# Mutations in a minibinder against an actinomycete DUF1440 protein

The target is a DUF1440 domain-containing protein from Actinomycetes.

Target sequence: MIRSILRGCVAGAAGTTVLNAVTYADMAARGRPSSSTPQDAVEKITERAGHPLPDTDGRDNRLTGLGALSGLAVGTGTGVAVSLLHRAGFRPPVVLGGVVTGLLAMAANDLPMTRLGITDPRTWSAQDWASDVVPHLLFGLATYAAVAASARET

Starting binder sequence: DDDDEELRDAFIDFLEAFYIFLMTLVIYGVLGGDDDESKRVIRRARRAFRRAFSRFVRAVRRRR

A model of the two together, with the target as the first chain:
């Protein structure tokens, strides 16, 4: 079990790096702004917990840092979940496993955001959808390929 | 049917609880450290995640 958790962390980190790289490349290529969704999630979750971030100097930097750290945690956590599923017997071929992993990662991010009231996919343009789907599919392919390759090495 | 609806609802609740648990762990693990209130928030999120996971597993098993 512990080795599958470590495999998942590494695989999720690799996938998160791919997702971030694709997203930053899109920002650079199209000159589009970054999303504020991670910061909005931090604000919404702390508000619901009854312990909002204090209104002190550096608050915006804390939101940015916490949002980025949360993205790393969710990507890594998704990698762990996929590695544990792989250990438990879910072992499709690399392309199918990658697509499934990407769709699961997209659902794990987008459904909570929608239920928290931060995003509304009903208002998304085709370009908004592509900007979400493509990076998550690439995340899934990278993460699952890393899980599958790591499992064969042992 | 009612089993398909439960599976869908349990899956969505599980994904939300997973997300909230990880976010809470990051936020209150970094900002709060060892204080009692941060620990309480993290424990609540962990319990909600465990309940959502159990509900999802039961829903999968009922699909047989």
């Amino acid at each position: 079990m512990i080795r599958s958790i470590l495999r998942g962390c590494v695989a999720g980190a690799a996938g998160t790096t791919v997702l971030n790289a694709v997203t930053y490349a899109d920002m650079a290529a199209r000159g589009r702004p970054s999303s504020s969704t991670p910061q909005d999630a931090v604000e919404k979750i702390t508000e619901r917990a009854g312990h909002p971030l204090p209104d002190t100097d550096g608050r915006d930097n804390r939101l940015t840092g916490l949002g980025a750290l949360s993205g790393l945690a969710v990507g890594t956590g998704t990698g762990v979940a996929v590695s544990l599923l792989h250990r438990a017997g879910f072992r499709p071929p690399v392309v199918l496993g990658g697509v499934v992993t990407g769709l699961l990662a997209m659902a794990a991010n987008d459904l909570p955001m929608t239920r928290l009231g931060i995003t509304d996919p009903r208002t998304w343009s085709a370009q908004d959808w592509a900007s979400d789907v493509v990076p998550h599919l690439l995340f899934g392919l990278a993460t699952y390929a890393a899980v599958a390759a790591s499992a064969r090495e042992t | 049917d009612d089993d398909d609806e439960e599976l869908r609802d349990a899956f969505i609740d599980f994904l939300e609880a997973f997300y909230i648990f990880l976010m809470t762990l990051v936020i209150y693990g970094v900002l709060g450290g060892d204080d009692d209130e941060s620990k309480r928030v993290i424990r609540r999120a962990r319990r909600a995640f465990r309940r959502a996971f159990s509900r999802f597993v039961r829903a999968v098993r009922r699909r047989r």

Every structure and binding effect described here is a computational prediction, not a measurement.

## L to F at position 15 and M to Q at position 23

This candidate is predicted to bind much more weakly than the starting design, which remains the working design. Both mutations fall in the binder's first helix, where L15 rests against target A107 and A108, and M23 lies among target A41, V42, I45 and S70. The candidate has no reliable pose, so its contacts are unknown. A bulky ring may crowd the alanines, and a polar amide may suit the largely nonpolar site of M23 poorly.

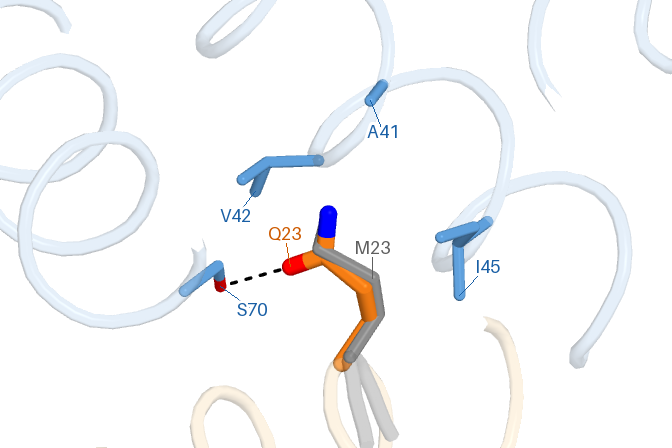
M to Q at binder position 23 near target A41, V42, I45 and S70, with the old side chain gray, the new one orange and target residues blue. Each close-up shows one of several predicted models, with close polar atoms joined by dashes; only those that persist from model to model count as bonds in the text.

## E to K at position 16 and V to L at position 30

Predicted affinity is far lower, and both mutations are dropped. In the working design, E16 touches target P112 and forms a salt bridge with target R115, while V30 meets target L66. No dependable pose emerges for the candidate. Lysine would put a positive charge beside the arginine, a plausible cause, though the larger leucine may also contribute.

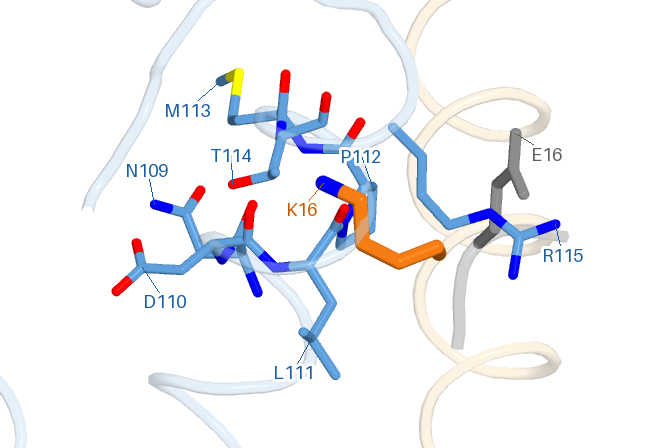
E to K at binder position 16, laid onto the earlier design's pose, with target residues N109 through R115.

## E to I at position 16 and I to R at position 27

These mutations are predicted to impair binding severely and are not kept. The placement of the binder becomes uncertain. Isoleucine cannot reproduce the salt bridge from E16 to target R115, and arginine brings a long, charged side chain to where I27 nestles against target V42 and T46. Either could account for the loss.

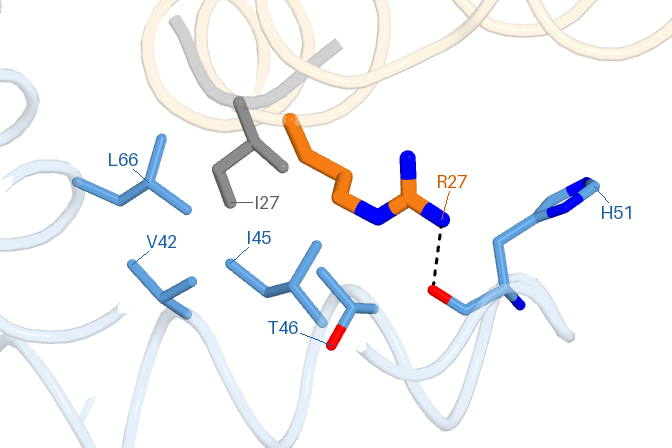
I to R at binder position 27, with target V42, I45, T46, H51 and L66.

## E to D at position 16 and Y to M at position 19

Predicted affinity is essentially unchanged, so the working design stands. D16 still touches target P112 and R115 but lacks the salt bridge in this model. M19 keeps the contacts of Y19 with target V74 and P112 and adds target N109 and M113, while binder I20 reaches target I45. The extra packing may offset the lost bridge, or neither change may matter much.

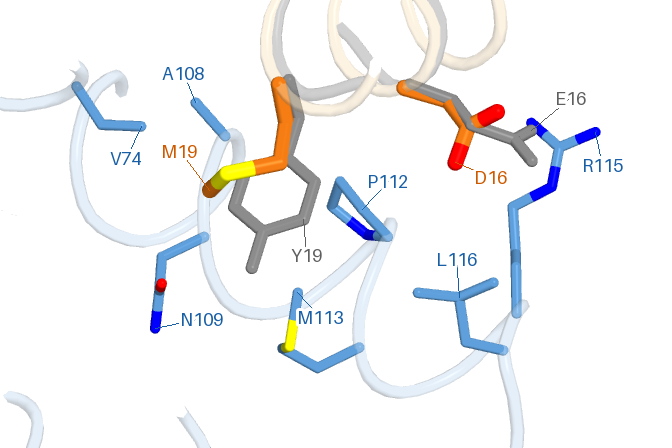
Y to M at binder position 19 and E to D at position 16, with target V74, N109, P112, M113 and R115.

## D to E at position 13 and F to M at position 18

The pair is computed to be unfavorable and is discarded. D13 forms a salt bridge with target R115, whereas the longer E13 holds no lasting contact. F18 lies against target G77, but M18 only grazes target A108. Glycine has no side chain and leaves a surface that a flat ring can cover, which may make phenylalanine hard to replace.

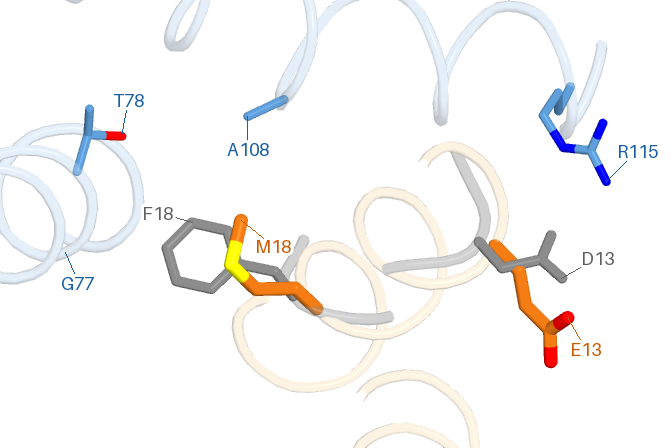
F to M at binder position 18 and D to E at position 13, with target G77, T78, A108 and R115.

## Y to F at position 19 and Y to F at position 28

This candidate is predicted to bind more tightly and becomes the working design. Each mutation removes a hydroxyl and keeps the ring. F19 adds target N109 and M113 to the existing contacts with target V74 and P112. F28 stays against target T46, A49 and H51, giving up a hydrogen bond to the H51 backbone, and binder F18 gains target T78. Ring packing appears to matter more than that hydrogen bond, although the two mutations cannot be credited separately.

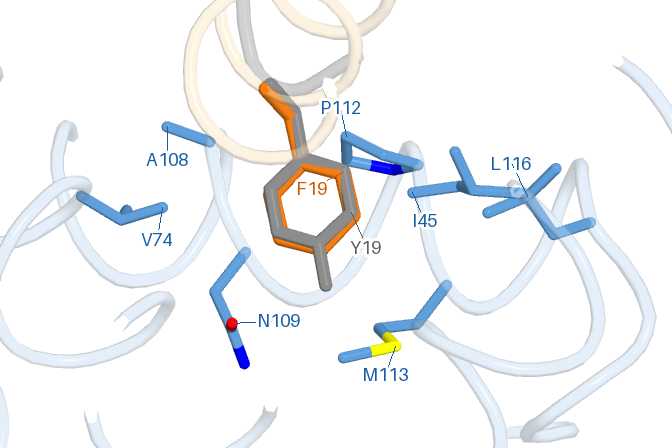
Y to F at binder position 19, with target residues including V74, N109, P112 and M113.

## F to E at position 19 and I to L at position 27

Binding is predicted to be much weaker, and neither mutation is retained. The model cannot place this candidate with confidence. Glutamate would bring a charge into the mostly nonpolar site that F19 fills beside target V74, P112 and M113, which seems the likelier problem. Leucine is a milder change, but its branching may fit target V42, I45 and T46 less well than that of I27.

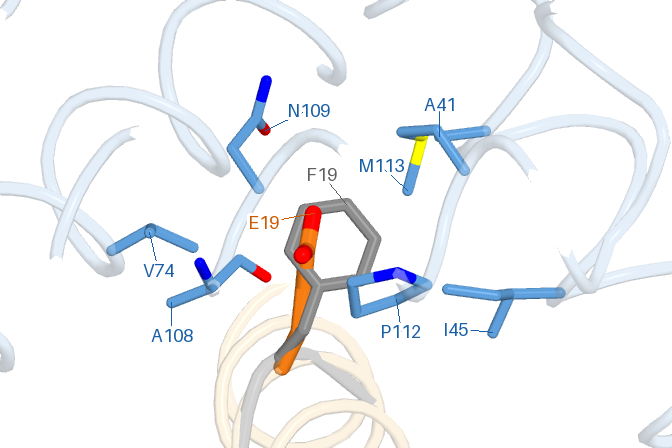
F to E at binder position 19, with target residues including V74, N109, P112 and M113.

## F to E at position 28 and L to H at position 31

Together these mutations are predicted to be harmful, leaving the working design as it is. E28 hydrogen-bonds to target H51 but loses the ring's contacts with target T46 and A49, and binder E37 loses its own hydrogen bond to H51. H31 keeps target L53 while trading target L66 for P54. Several other contacts shift, and the polar replacements apparently fail to repay the nonpolar packing they remove.

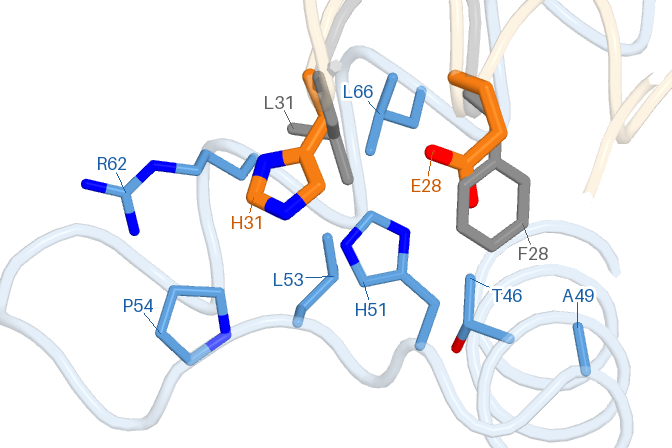
L to H at binder position 31 and F to E at position 28, with target T46, A49, H51, L53, P54 and L66.

## I to E at position 12 and V to L at position 26

Predicted affinity falls sharply, and the candidate is set aside. I12 simply leans on target R115, whereas E12 forms a salt bridge with it and touches target L111. L26 meets target L69 and S70, as V26 does. However, binder E16, F18 and L22 lose contact with target P112, T78 and V74, respectively. The larger leucine may be nudging the helix out of position.

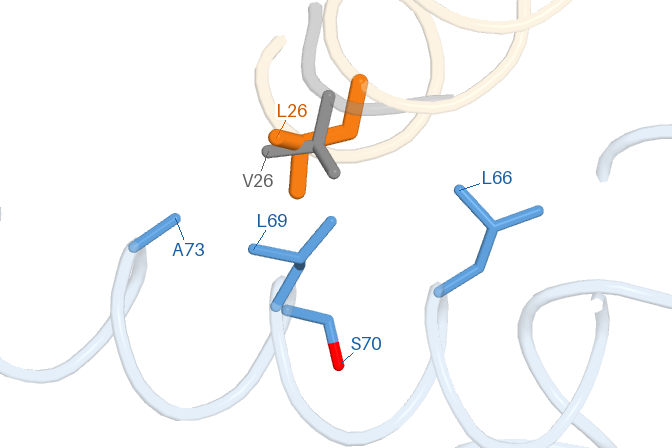
V to L at binder position 26, with target L66, L69, S70 and A73.

## F to Y at position 19 and V to I at position 41

This combination is predicted to be harmless but offers no gain and is not adopted. Y19 keeps target V74, P112 and M113 and loses N109. On the binder's second helix, I41 settles against target A49, which V41 only brushes. Unless the effects cancel, position 19 tolerates the hydroxyl, hinting that the earlier gain owes more to F28.

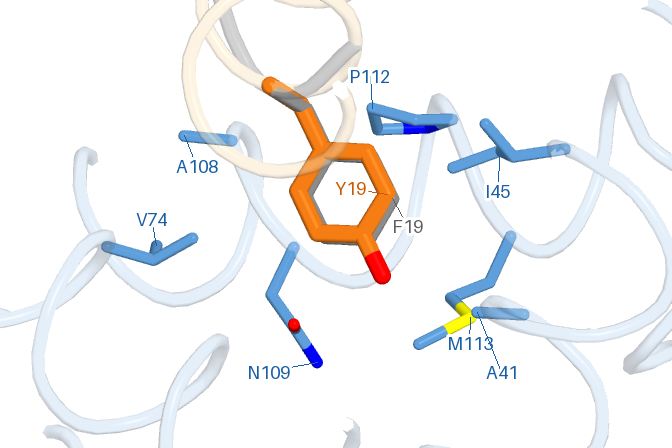
F to Y at binder position 19, with target residues including V74, N109, P112 and M113.

## I to E at position 12 and D to P at position 36

These mutations are predicted to improve binding, and both enter the working design. E12 again replaces a simple contact with target R115 by a salt bridge and reaches target L111. Position 36 makes no steady contact as either residue, though proline may stabilize the start of the second helix. The share of each mutation is unresolved, but the result points to L26 as the cause of the earlier loss with E12.

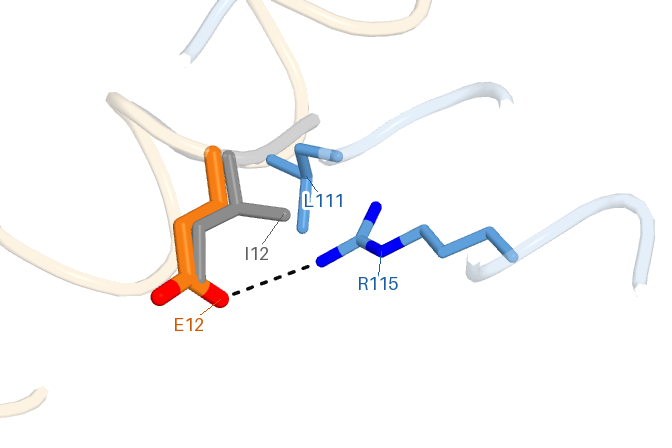
I to E at binder position 12, with target L111 and R115.

## F to E at position 18 and E to K at position 37

The candidate is predicted to bind more weakly and is not carried forward. E18 gives up the contacts of F18 with target G77 and T78. K37 remains beside target H51 without the hydrogen bond that E37 makes. Binder F11, E16 and F19 also lose contact with target L104, P112 and V74, respectively, suggesting a disturbance that spreads along the first helix.

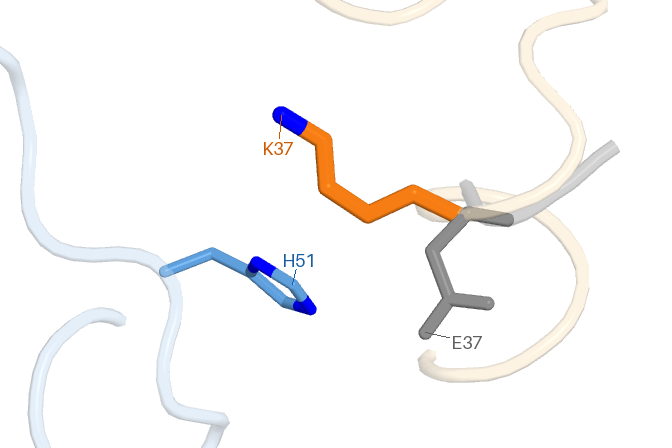
E to K at binder position 37, with target H51.

## L to F at position 15 and I to R at position 20

This pair is computed to be strongly unfavorable and is rejected. F15 retains target A107 and A108 and extends to target L104, yet both candidates carrying it fare badly, so the wider contact need not mean a better fit. R20 abandons the contact of I20 with target I45 and places its positive charge near target R48. That repulsion is a plausible part of the loss.

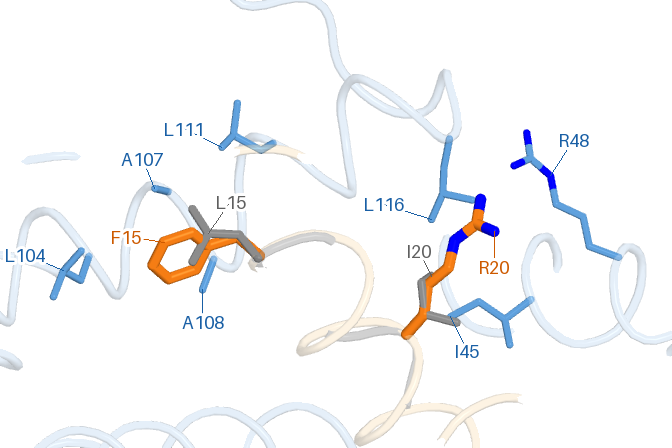
L to F at binder position 15 and I to R at position 20, with target I45, R48, L104, A107 and A108.

## V to I at position 41 and V to A at position 60

Predicted binding stays about level, and the working design is unchanged. I41 adds target H51 to the contact that V41 has with target A49. Position 60, late in the second helix, has no persistent target contact before or after. A little more packing at this edge of the interface seems to be worth little.

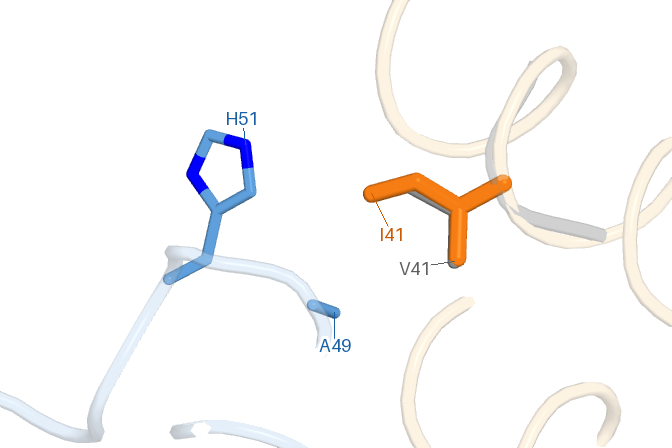
V to I at binder position 41, with target A49 and H51.

## F to L at position 18 and E to D at position 37

Predicted affinity is lower, so neither mutation is kept. Although leucine is nonpolar, L18 fails to hold target G77 and T78 as the ring does. D37 still touches target H51 but forms no hydrogen bond, perhaps because it is too short. Binder F19 also slips away from target N109.

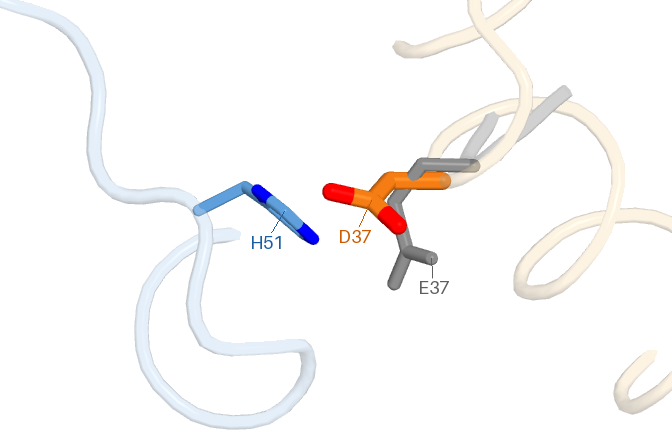
E to D at binder position 37, with target H51.

## F to L at position 18 and I to V at position 20

These mutations are predicted to impair binding and are dropped. L18 again loses target G77 and T78, while V20 preserves the contact with target I45. Binder E16 shifts away from its packing against target P112 and R115 and gains a salt bridge with target R48. Every candidate that replaces F18 has lower predicted affinity, whatever the accompanying mutation, which implicates the missing ring.

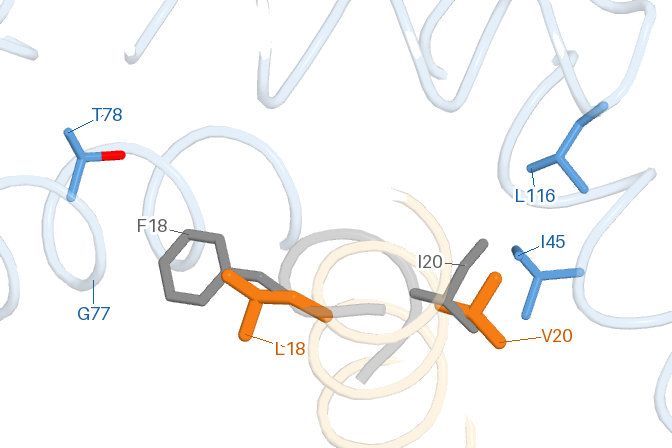
I to V at binder position 20 and F to L at position 18, with target I45, G77, T78 and L116.

## D to S at position 1 and E to D at position 16

The pair is predicted to be helpful, and the candidate becomes the working design. Position 1, at the binder's N terminus, has no stable target contact either way. D16 keeps the contacts of E16 with target P112 and R115, this time including the salt bridge. The contacts do not explain the gain. It could come from the shorter, less flexible acid, from the altered terminus or from both.

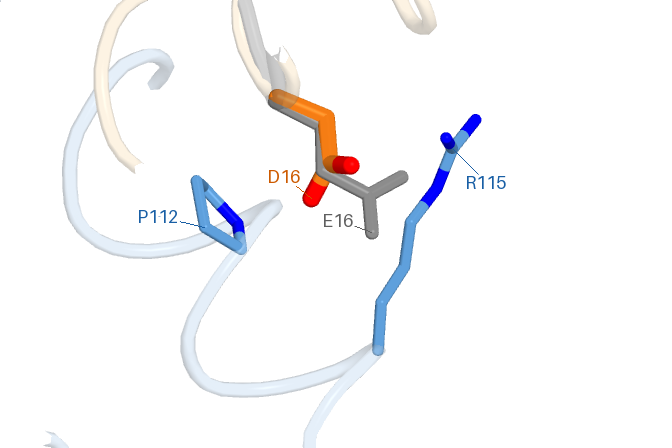
E to D at binder position 16, with target P112 and R115.

## L to I at position 22 and V to I at position 41

The predicted effect is neutral, and the mutations are not adopted. I22 adds target A73 to the contact of L22 with target V74, while binder F18 loses target T78. I41 lies more firmly against target A49 and H51 than V41 does. Both sites appear to accept a similar aliphatic side chain without benefit.

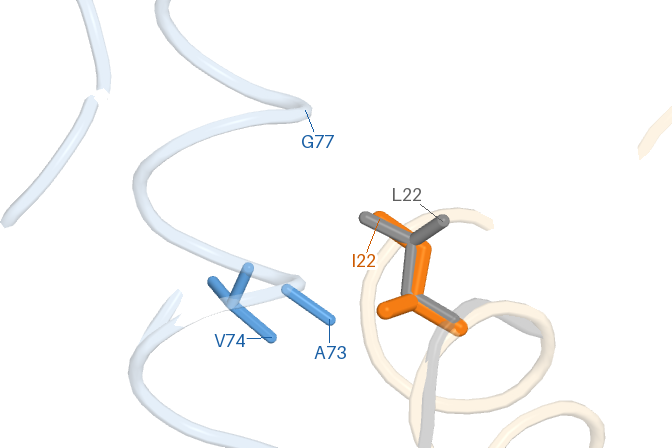
L to I at binder position 22, with target A73, V74 and G77.

## D to E at position 9 and S to R at position 54

Predicted affinity shows no real change, and the working design is retained. Neither position 9 in the first helix nor position 54 in the second engages the target steadily, before or after mutation. This is consistent with their tolerance of a longer side chain or an added charge.

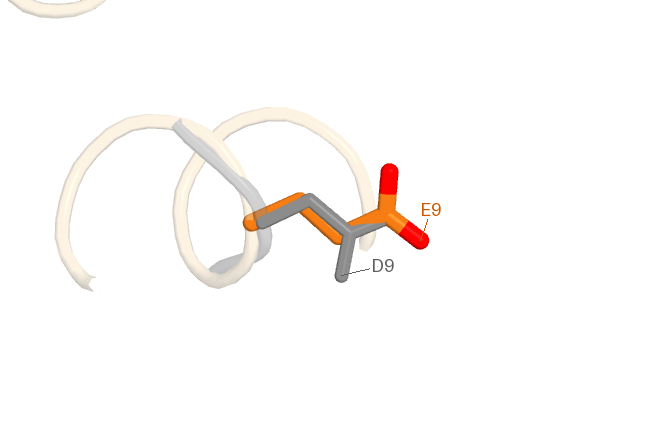
D to E at binder position 9, with no target residue close enough to be drawn.

## The resulting design

The best design carries D to S at position 1, I to E at position 12, E to D at position 16, Y to F at positions 19 and 28, and D to P at position 36. It is predicted to bind much more tightly than the starting design, and its interface is modelled with confidence.

Final binder sequence: SDDDEELRDAFEDFLDAFFIFLMTLVIFGVLGGDDPESKRVIRRARRAFRRAFSRFVRAVRRRR

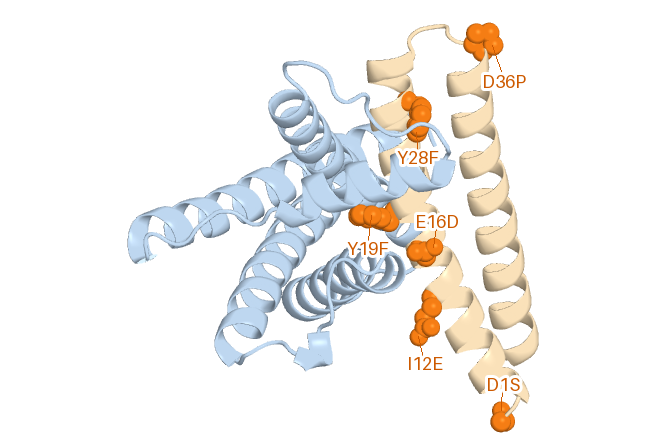
The whole final complex, with the target pale blue, the binder pale orange and the side chains that differ from the start as orange spheres.

## What the predictions favor for this target

The predictions favor a long, largely nonpolar helix face with an acidic cluster near one end. Binder E12, D13 and D16 all form salt bridges with target R115. Position 16 accepts either acid, whereas candidates with lysine or isoleucine there fare badly.

Along the helix, the models favor phenylalanine at position 18, over target G77 and T78, and at position 28, against target T46, A49 and H51. Position 19, beside target V74 and P112, suits phenylalanine and appears to tolerate tyrosine or methionine. Aliphatic side chains at positions 15, 20, 22, 23, 26, 27, 30 and 31 make up most of the remaining face, joined by F11 against target L104. From the second helix, E37 hydrogen-bonds to target H51, and enlarging V41 brings no evident gain.

The predictions argue against positive charge near target R115 or R48, polar or charged replacements within the nonpolar face, loss of the ring at position 18, and extra bulk at positions 15 and 26. Because the mutations come in pairs, these preferences are inferences, best supported where several candidates agree.